The binding site on dethiobiotin synthetase from Cyanophyceae poses a problem of mixed chemistry. Its helices display aliphatic and aromatic side chains among charged and polar ones, and a short strand beside them exposes backbone hydrogen-bonding groups. A binder has to cover the nonpolar surface while leaving the polar groups either paired or in contact with water.

Target sequence: MDIKTARDVVMTQADLTVSDSFLTRLRQHQPPVPGQMTSLLLALKTLTADLKAAKQLELTLVYALHQLAYESRQFYEQGKRARVEWPPLLDADIERIAIAIAQIFKGDA

The starting design is a 68-residue minibinder with three helices and a short strand: SEEERLLEEELAALAEAAARSRTVSLAEAARVFQRIVRVNAPRIRRSRLAAGSTEEEVEKVLSFALGQ

Co-folded model of the target and the binder:
């Protein structure tokens, strides 16, 4: 995955104005679309490698990464309280997102 | 509550800063990210405890999120 595509995936999947984005679906108590989680995790891996070289990024991207790390978890927990039957692997996948994002900031901050 | 109002004001301010598309160093980005997490921590704690997480599990999540 090239870096432009990786940034676009992150920005799109964090965008609550986009129907069927990752966060929009979780907020509406819908599971991710097939392949959506895999492409998001790959985009985060690609972004991690690029940001270590570039050593800078846009604040819009920082905000999107926060939304993916924490709003995804909040929507998931809200759904659990509302007795939504989430896919069994979603909990672990959301944790993988948070880990990937923390790795962006932890090593070179 | 006053805590919730202050949290919402801080998140709104960070969203406005993000909308300006300013480029920052990775070190500054990490500080901004961690500040957002710290501001949001009472909400994160409250939500996870209400969903059945233990105090230990919540502290692990927050510690990890802060890069600790």
């Amino acid at each position: 995955m090239d870096i432009k595509t990786a940034r676009d995936v992150v920005m799109t999947q964090a965008d609550l104005t986009v129907s069927d984005s990752f966060l929009t679906r979780l907020r509406q108590h819908q599971p991710p679309v097939p392949g959506q989680m895999t492409s998001l995790l790959l985009a985060l891996k690609t972004l991690t490698a690029d940001l270590k070289a570039a050593k800078q990024l846009e604040l819009t991207l920082v905000y999107a990464l926060h939304q993916l790390a924490y709003e995804s978890r909040q929507f998931y927990e809200q759904g659990k309280r509302a007795r939504v039957e989430w896919p069994p692997l979603l909990d672990a996948d959301i944790e993988r997102i948070a880990i990937a994002i923390a790795q962006i900031f932890k090593g070179d901050a | 509550s006053e805590e919730e109002r202050l949290l919402e004001e801080e998140l709104a301010a960070l969203a406005e800063a993000a909308a300006r598309s300013r480029t920052v160093s990775l070190a500054e980005a990490a500080r901004v990210f961690q500040r957002i997490v710290r501001v949001n921590a009472p909400r994160i704690r409250r939500s996870r405890l209400a969903a059945g997480s233990t105090e230990e599990e919540v502290e692990k999540v927050l510690s990890f999120a802060l890069g600790q």

All structures and binding outcomes described here come from computational prediction and assessment of the complexes, and none has been measured. Each variant is built on, and compared with, the best design up to that point, called the parent.

Combining T23Q and G67E yields a binder that is predicted to grip the target less firmly than the parent. T23 lies in the binder's strand and rests against target Q56 and L57, whereas G67, in the binder's C-terminal tail, has no consistent partner. The variant cannot be placed reliably on the target, so its contacts are unknown. Losing a β-branched residue suited to a strand could be responsible, as could replacing a flexible glycine with a charged residue, but the two effects are not separated. The starting design remains the parent.

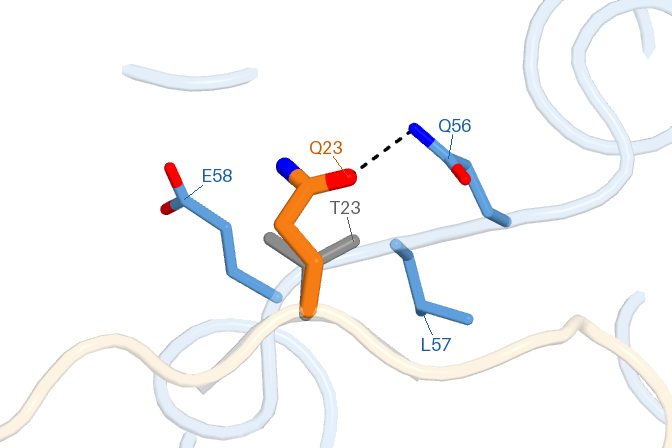
T23Q is shown with the old side chain in gray, the new one in orange, and target Q56, L57 and E58 in blue. In every panel, a dashed line is a polar contact in that particular model; some don't hold up in repeat predictions, and the text doesn't count them.

Should the binder carry R43A, its affinity for the target is expected to rise sharply. In the parent, this helix 2 arginine forms a salt bridge with target E71. The alanine instead sits against target E77, and binder N40 gains a hydrogen bond to the backbone of target A69. A plausible reading is that a short side chain lets helix 2 settle into a better position, which outweighs the lost ion pair. R43A is carried forward.

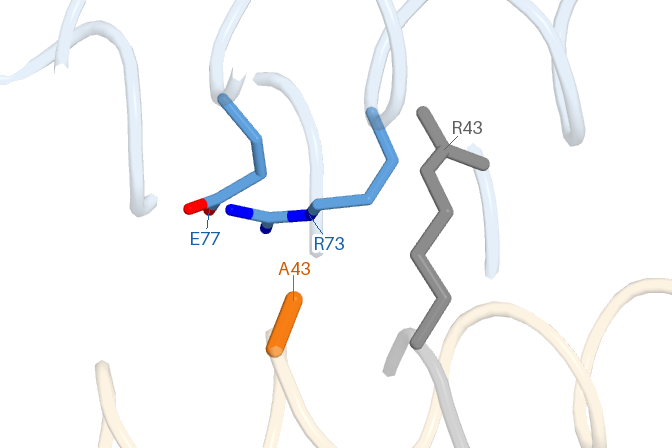
R43A is shown with target R73 and E77, with the old binder superimposed on the new pose.

A17G merits a look because it greatly improves predicted binding. This helix 1 position only grazes target L59, whether it holds alanine or glycine, but binder L11 gains a contact with target H66. Glycine usually destabilizes a helix, and the local contact does not explain the benefit. Removing the methyl group may allow helix 1 to seat differently. The variant, now carrying A17G and R43A, becomes the parent.

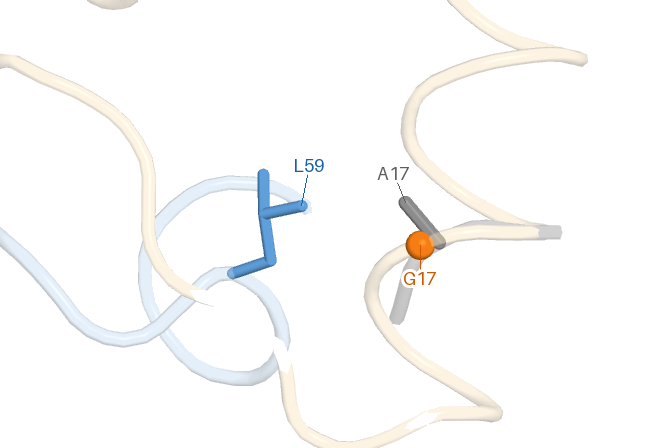
A17G is shown beside target L59.

The modelled binding of the E4R variant parallels that of the parent. Near the start of binder helix 1, the glutamate makes no lasting contact, while the arginine reaches target Y70 and Q74 and hydrogen-bonds to them. Elsewhere, binder F64 loses contact with target K106. Hydrogen bonds at the rim of an interface compete with water, which may be why these bring no net gain. The substitution is not kept.

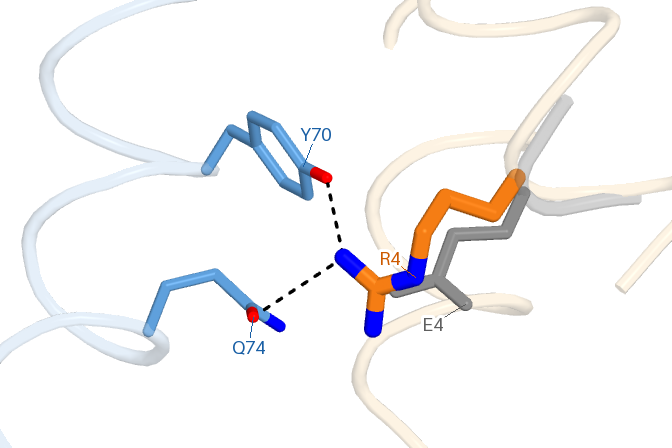
E4R is shown with target Y70 and Q74.

Assuming the binder acquires R22Y, the complex is predicted to be much less stable. The residue lies in the loop leading into the binder's strand, and its backbone hydrogen-bonds to that of target L59 with either side chain. The variant even adds a hydrogen bond from binder S47 to target E77 and a contact between binder V61 and target I99. The contacts therefore do not account for the loss, and R22 is retained.

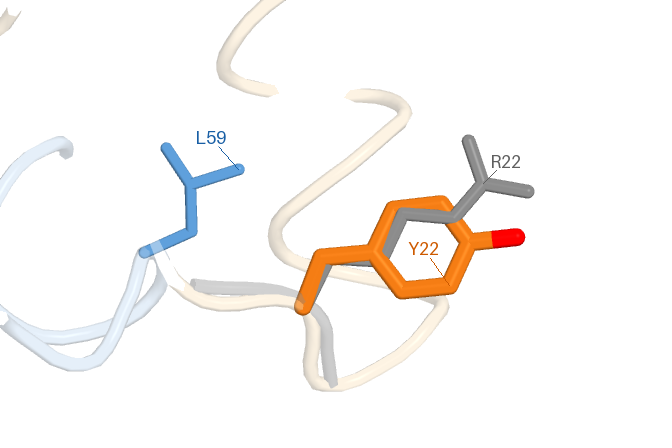
R22Y is shown next to target L59.

A18L gives a binder whose computed grip on the target is far weaker than the parent's. The alanine, in helix 1, fits against target L59 and T60, and the leucine touches both and extends to target Y63. The likely inference is that this space suits a methyl group, so that a larger side chain strains the fit even as it touches more of the target. A18 stays.

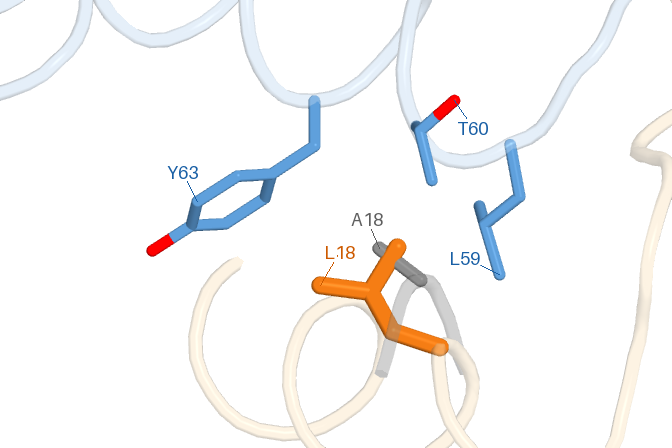
A18L is shown among target L59, T60 and Y63.

If the binder carries A43S, its predicted affinity holds steady. Serine lies against target E77 just as alanine does, and its hydroxyl finds no new partner on the target. Together with the result for arginine, this suggests that small size matters more than nonpolar character at this helix 2 position. The parent keeps A43.

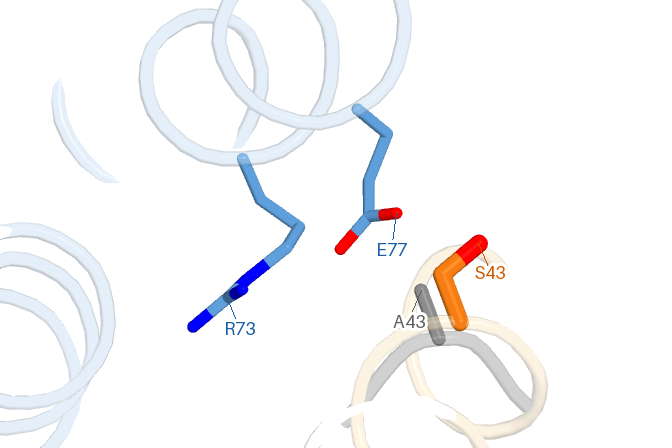
A43S is shown with target R73 and E77.

The pair L14V and A65L deserves a look because it improves modelled binding. In binder helix 1, L14 contacts target L59, whereas the valine meets target Y63. In helix 3, A65 only brushes target A102, whereas the leucine lies against target A98 and I99, a nonpolar patch suited to an aliphatic side chain. Binder L26 also gains contact with target L57, while binder R48 and F64 lose their packing against target E95 and K106, respectively. Better hydrophobic coverage may explain the gain, although neither substitution can be credited alone. Both pass into the new parent.

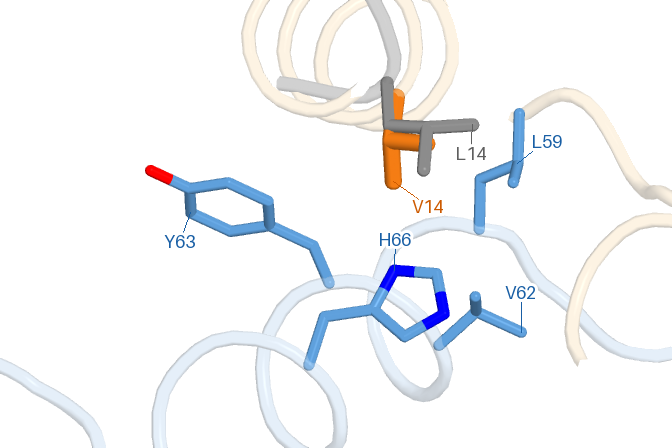
L14V is shown with target L59, V62, Y63 and H66.

In predicted binding, the N40Q variant matches the parent. The asparagine, in binder helix 2, hydrogen-bonds to target Q74 and the backbone of target A69, and leans on target R73. The longer glutamine keeps the R73 contact but bonds to the backbone of target Y70 instead and also rests against that residue. Binder F33 gains contact with target A98. One amide arrangement appears to be as good as the other, and N40 is retained.

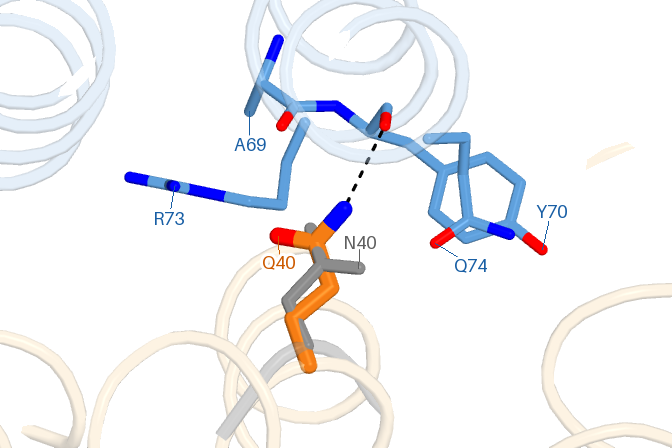
N40Q is shown with target A69, Y70, R73 and Q74.

With R48N in the binder, the complex is expected to be as stable as before. The salt bridge from this helix 2 position to target E95 becomes a neutral hydrogen bond. Binder S47 gains a hydrogen bond to target R73, and binder A30 and F64 gain contacts with target F105 and A102, respectively. A positive charge thus seems dispensable here, though the added contacts may be compensating for it. The parent is unchanged.

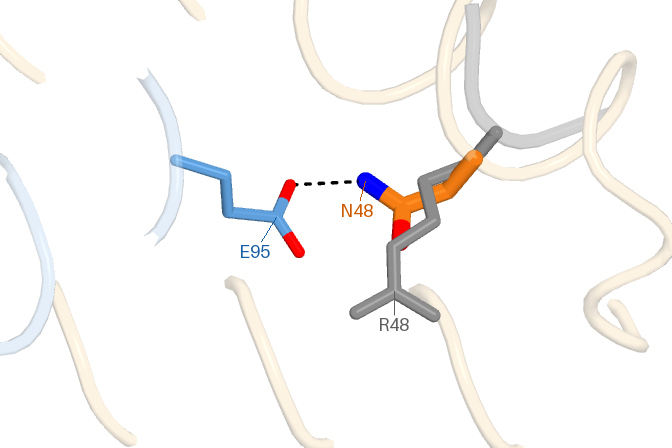
R48N is shown beside target E95.

I44L produces a binder predicted to hold the target as firmly as the parent does. The isoleucine, in helix 2, makes only glancing contact with target R73 and E95, and the leucine just reaches E95. Binder N40 gains a hydrogen bond to the backbone of target Y70. Exchanging isomers probably matters little at so marginal a position, and I44 stays.

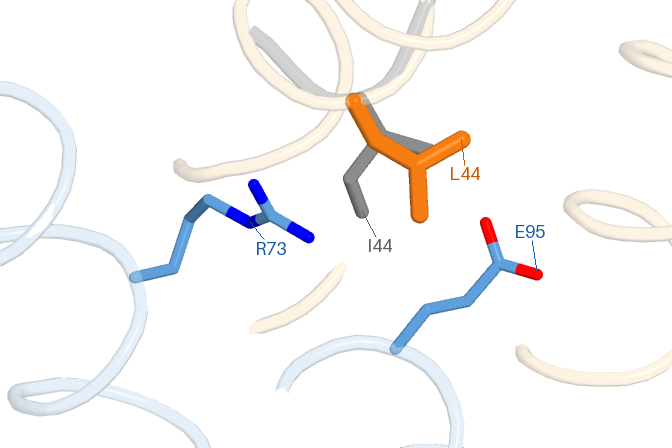
I44L is shown with target R73 and E95.

Should the binder carry both F33L and R48K in helix 2, its computed affinity stays about level. Binder F33 covers target A69, I101, A102 and F105, and leucine keeps all of these but A69. The lysine preserves the salt bridge to target E95 and also packs against it. Binder F64 gains contact with target A102, while binder L26 and N40 lose their hydrogen bonds to the backbones of target K55 and A69, respectively. Each substitution conserves the basic chemistry of its position, which may explain why the pair is tolerated. Neither is adopted.

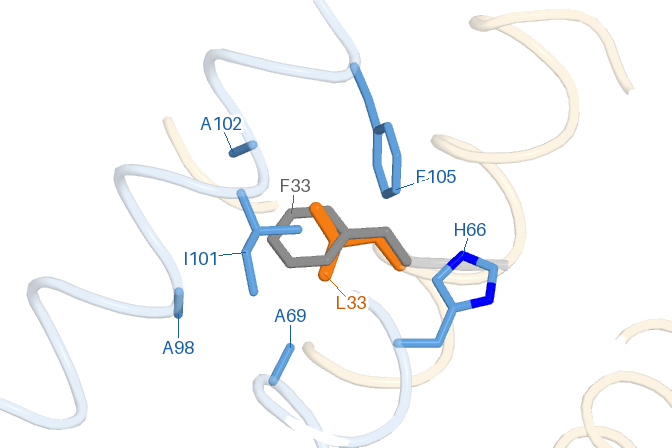
F33L is shown with target H66, A69, A98, I101, A102 and F105.

V32T is worth a look because it leaves predicted binding where it is. Both residues sit against target H66 from binder helix 2. Threonine has nearly the shape of valine, and a hydroxyl is presumably acceptable beside a polar imidazole ring. The parent keeps V32.

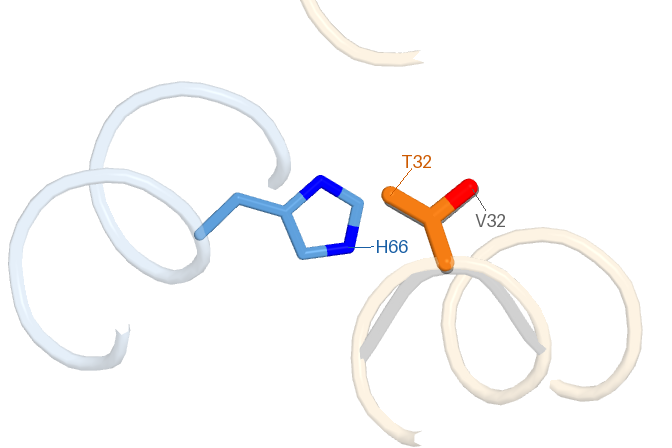
V32T is shown next to target H66.

The variant with S25Q and F64M performs on a par with the parent in modelled binding. In the binder's strand, S25 skims target K55 and Q56, while glutamine makes fuller contact with Q56. In helix 3, F64 lies against target I99 and Q103, while methionine retains only I99. Binder I44 gains packing against target R73, and binder V24 loses its contact with target V62. These small gains and losses may cancel, and the pair is not carried forward.

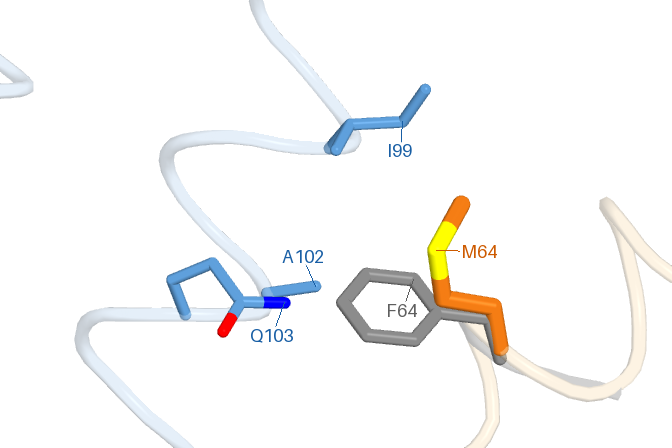
F64M is shown with target I99, A102 and Q103.

Assuming the binder takes on N40W, the predicted stability of the complex is essentially unchanged. Tryptophan gives up the asparagine's hydrogen bonds to target A69 and Q74, bonds to the backbone of target Y70, and spreads across target Y70, R73, Q74 and E77. Binder F33 and F64 gain contacts with target A98 and A102, respectively. There is evidently room for a large ring, but covering this mostly polar surface may cost as much in desolvation as it returns. N40 again stays.

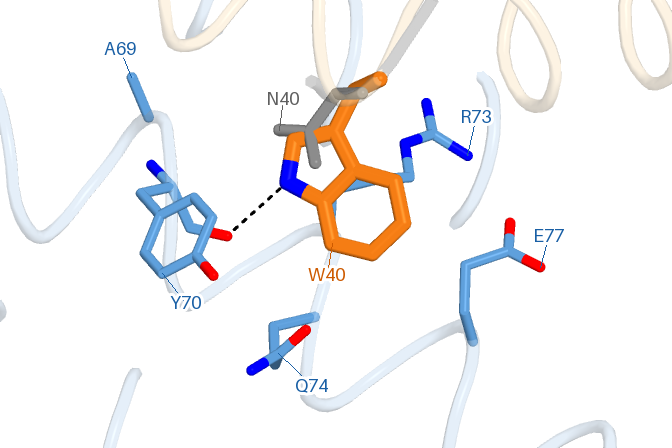
N40W is shown with target A69, Y70, R73, Q74 and E77.

Together, A29L and I36S yield a binder expected to grip the target far less firmly than the parent. Both lie in helix 2. Binder A29 nestles against target V62 and F105, and its backbone hydrogen-bonds to target H66; leucine adds contact with target L57 but lacks that bond. Binder I36 spans target H66, A69 and Y70, of which serine keeps only Y70.

The changes spread to helix 1, where binder L11 loses target Y70 and binder V14 and A15 lose target Y63. New contacts from binder T23 to target Q56, and from binder V39 and N40 to target Y70, do not make up the deficit. Crowding at position 29, lost hydrophobic packing at position 36, or both could be the cause. The parent is retained.

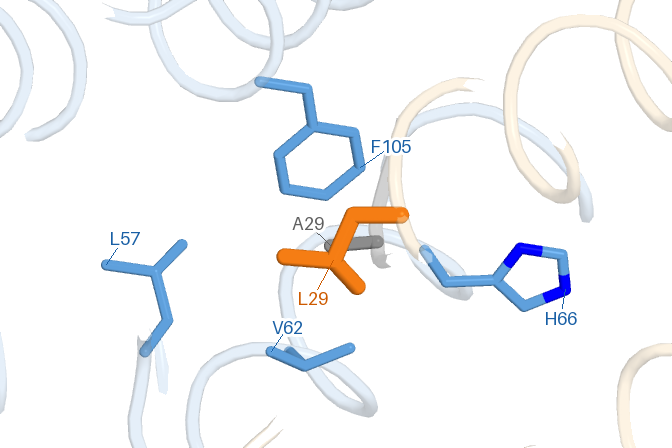
A29L is shown with target L57, V62, H66 and F105.

If the binder carries F64I, its affinity is predicted to remain about the same. The phenylalanine in helix 3 rests on target I99 and Q103, whereas isoleucine only lightly touches target I99 and A102. As with the methionine variant, the result suggests that the aromatic ring contributes little here. The substitution is not kept.

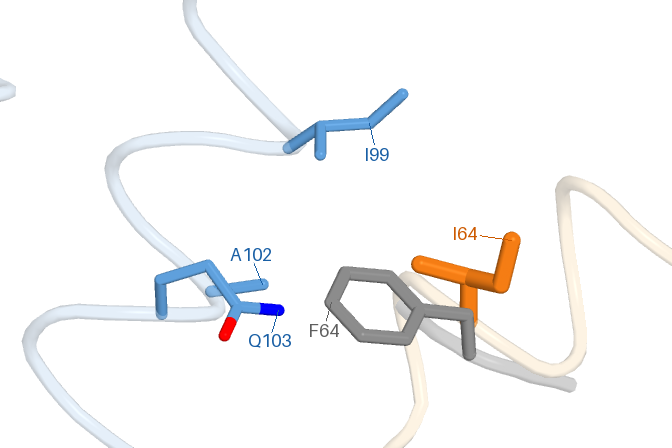
F64I is shown with target I99, A102 and Q103.

The best design of the series carries L14V, A17G, R43A and A65L. Its predicted binding is far better than that of the starting design, and its interface is modelled with confidence.

Final sequence: SEEERLLEEELAAVAEGAARSRTVSLAEAARVFQRIVRVNAPAIRRSRLAAGSTEEEVEKVLSFLLGQ

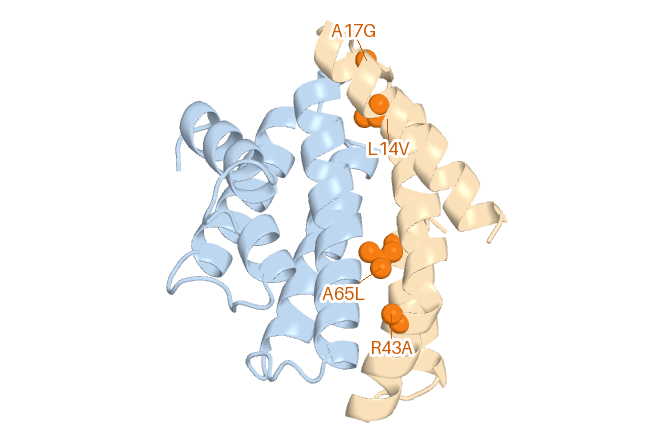
The final complex is shown with the target in pale blue, the binder in pale orange, and the side chains that differ from the start as orange spheres.

Overall, the predictions favor a binder that combines backbone pairing with a closely fitted hydrophobic face. Binder R22, V24 and L26 form backbone hydrogen bonds with target L59, L57 and K55, respectively. Helix 2 supplies the center of the face, with binder L26, A29, F33 and I36 covering target L57, V62, H66, A69, Y70, I101, A102 and F105. On the flanks, binder L11, V14, A15 and A18 meet the target helix that runs through L59 and Y70, and binder L65 covers target A98 and I99. Valine at binder position 14 and leucine at 65 are favored as a pair.

Small residues are preferred at several binder positions: glycine at 17, alanine at 18, and alanine or serine at 43. The polar edge is more permissive, accepting asparagine, glutamine or tryptophan as a hydrogen-bond donor at binder position 40, and a cationic or neutral donor at 48 opposite target E95. Binder positions 33, 44 and 64 tolerate the other hydrophobic residues tried, and 32 accepts threonine. The predictions argue against leucine at 18, tyrosine at 22 and arginine at 43, and against combining A29L with I36S or T23Q with G67E. Across the series, an added contact or hydrogen bond does not by itself signal better predicted binding, and the favored side chains appear to be those sized to let the whole face settle against the target.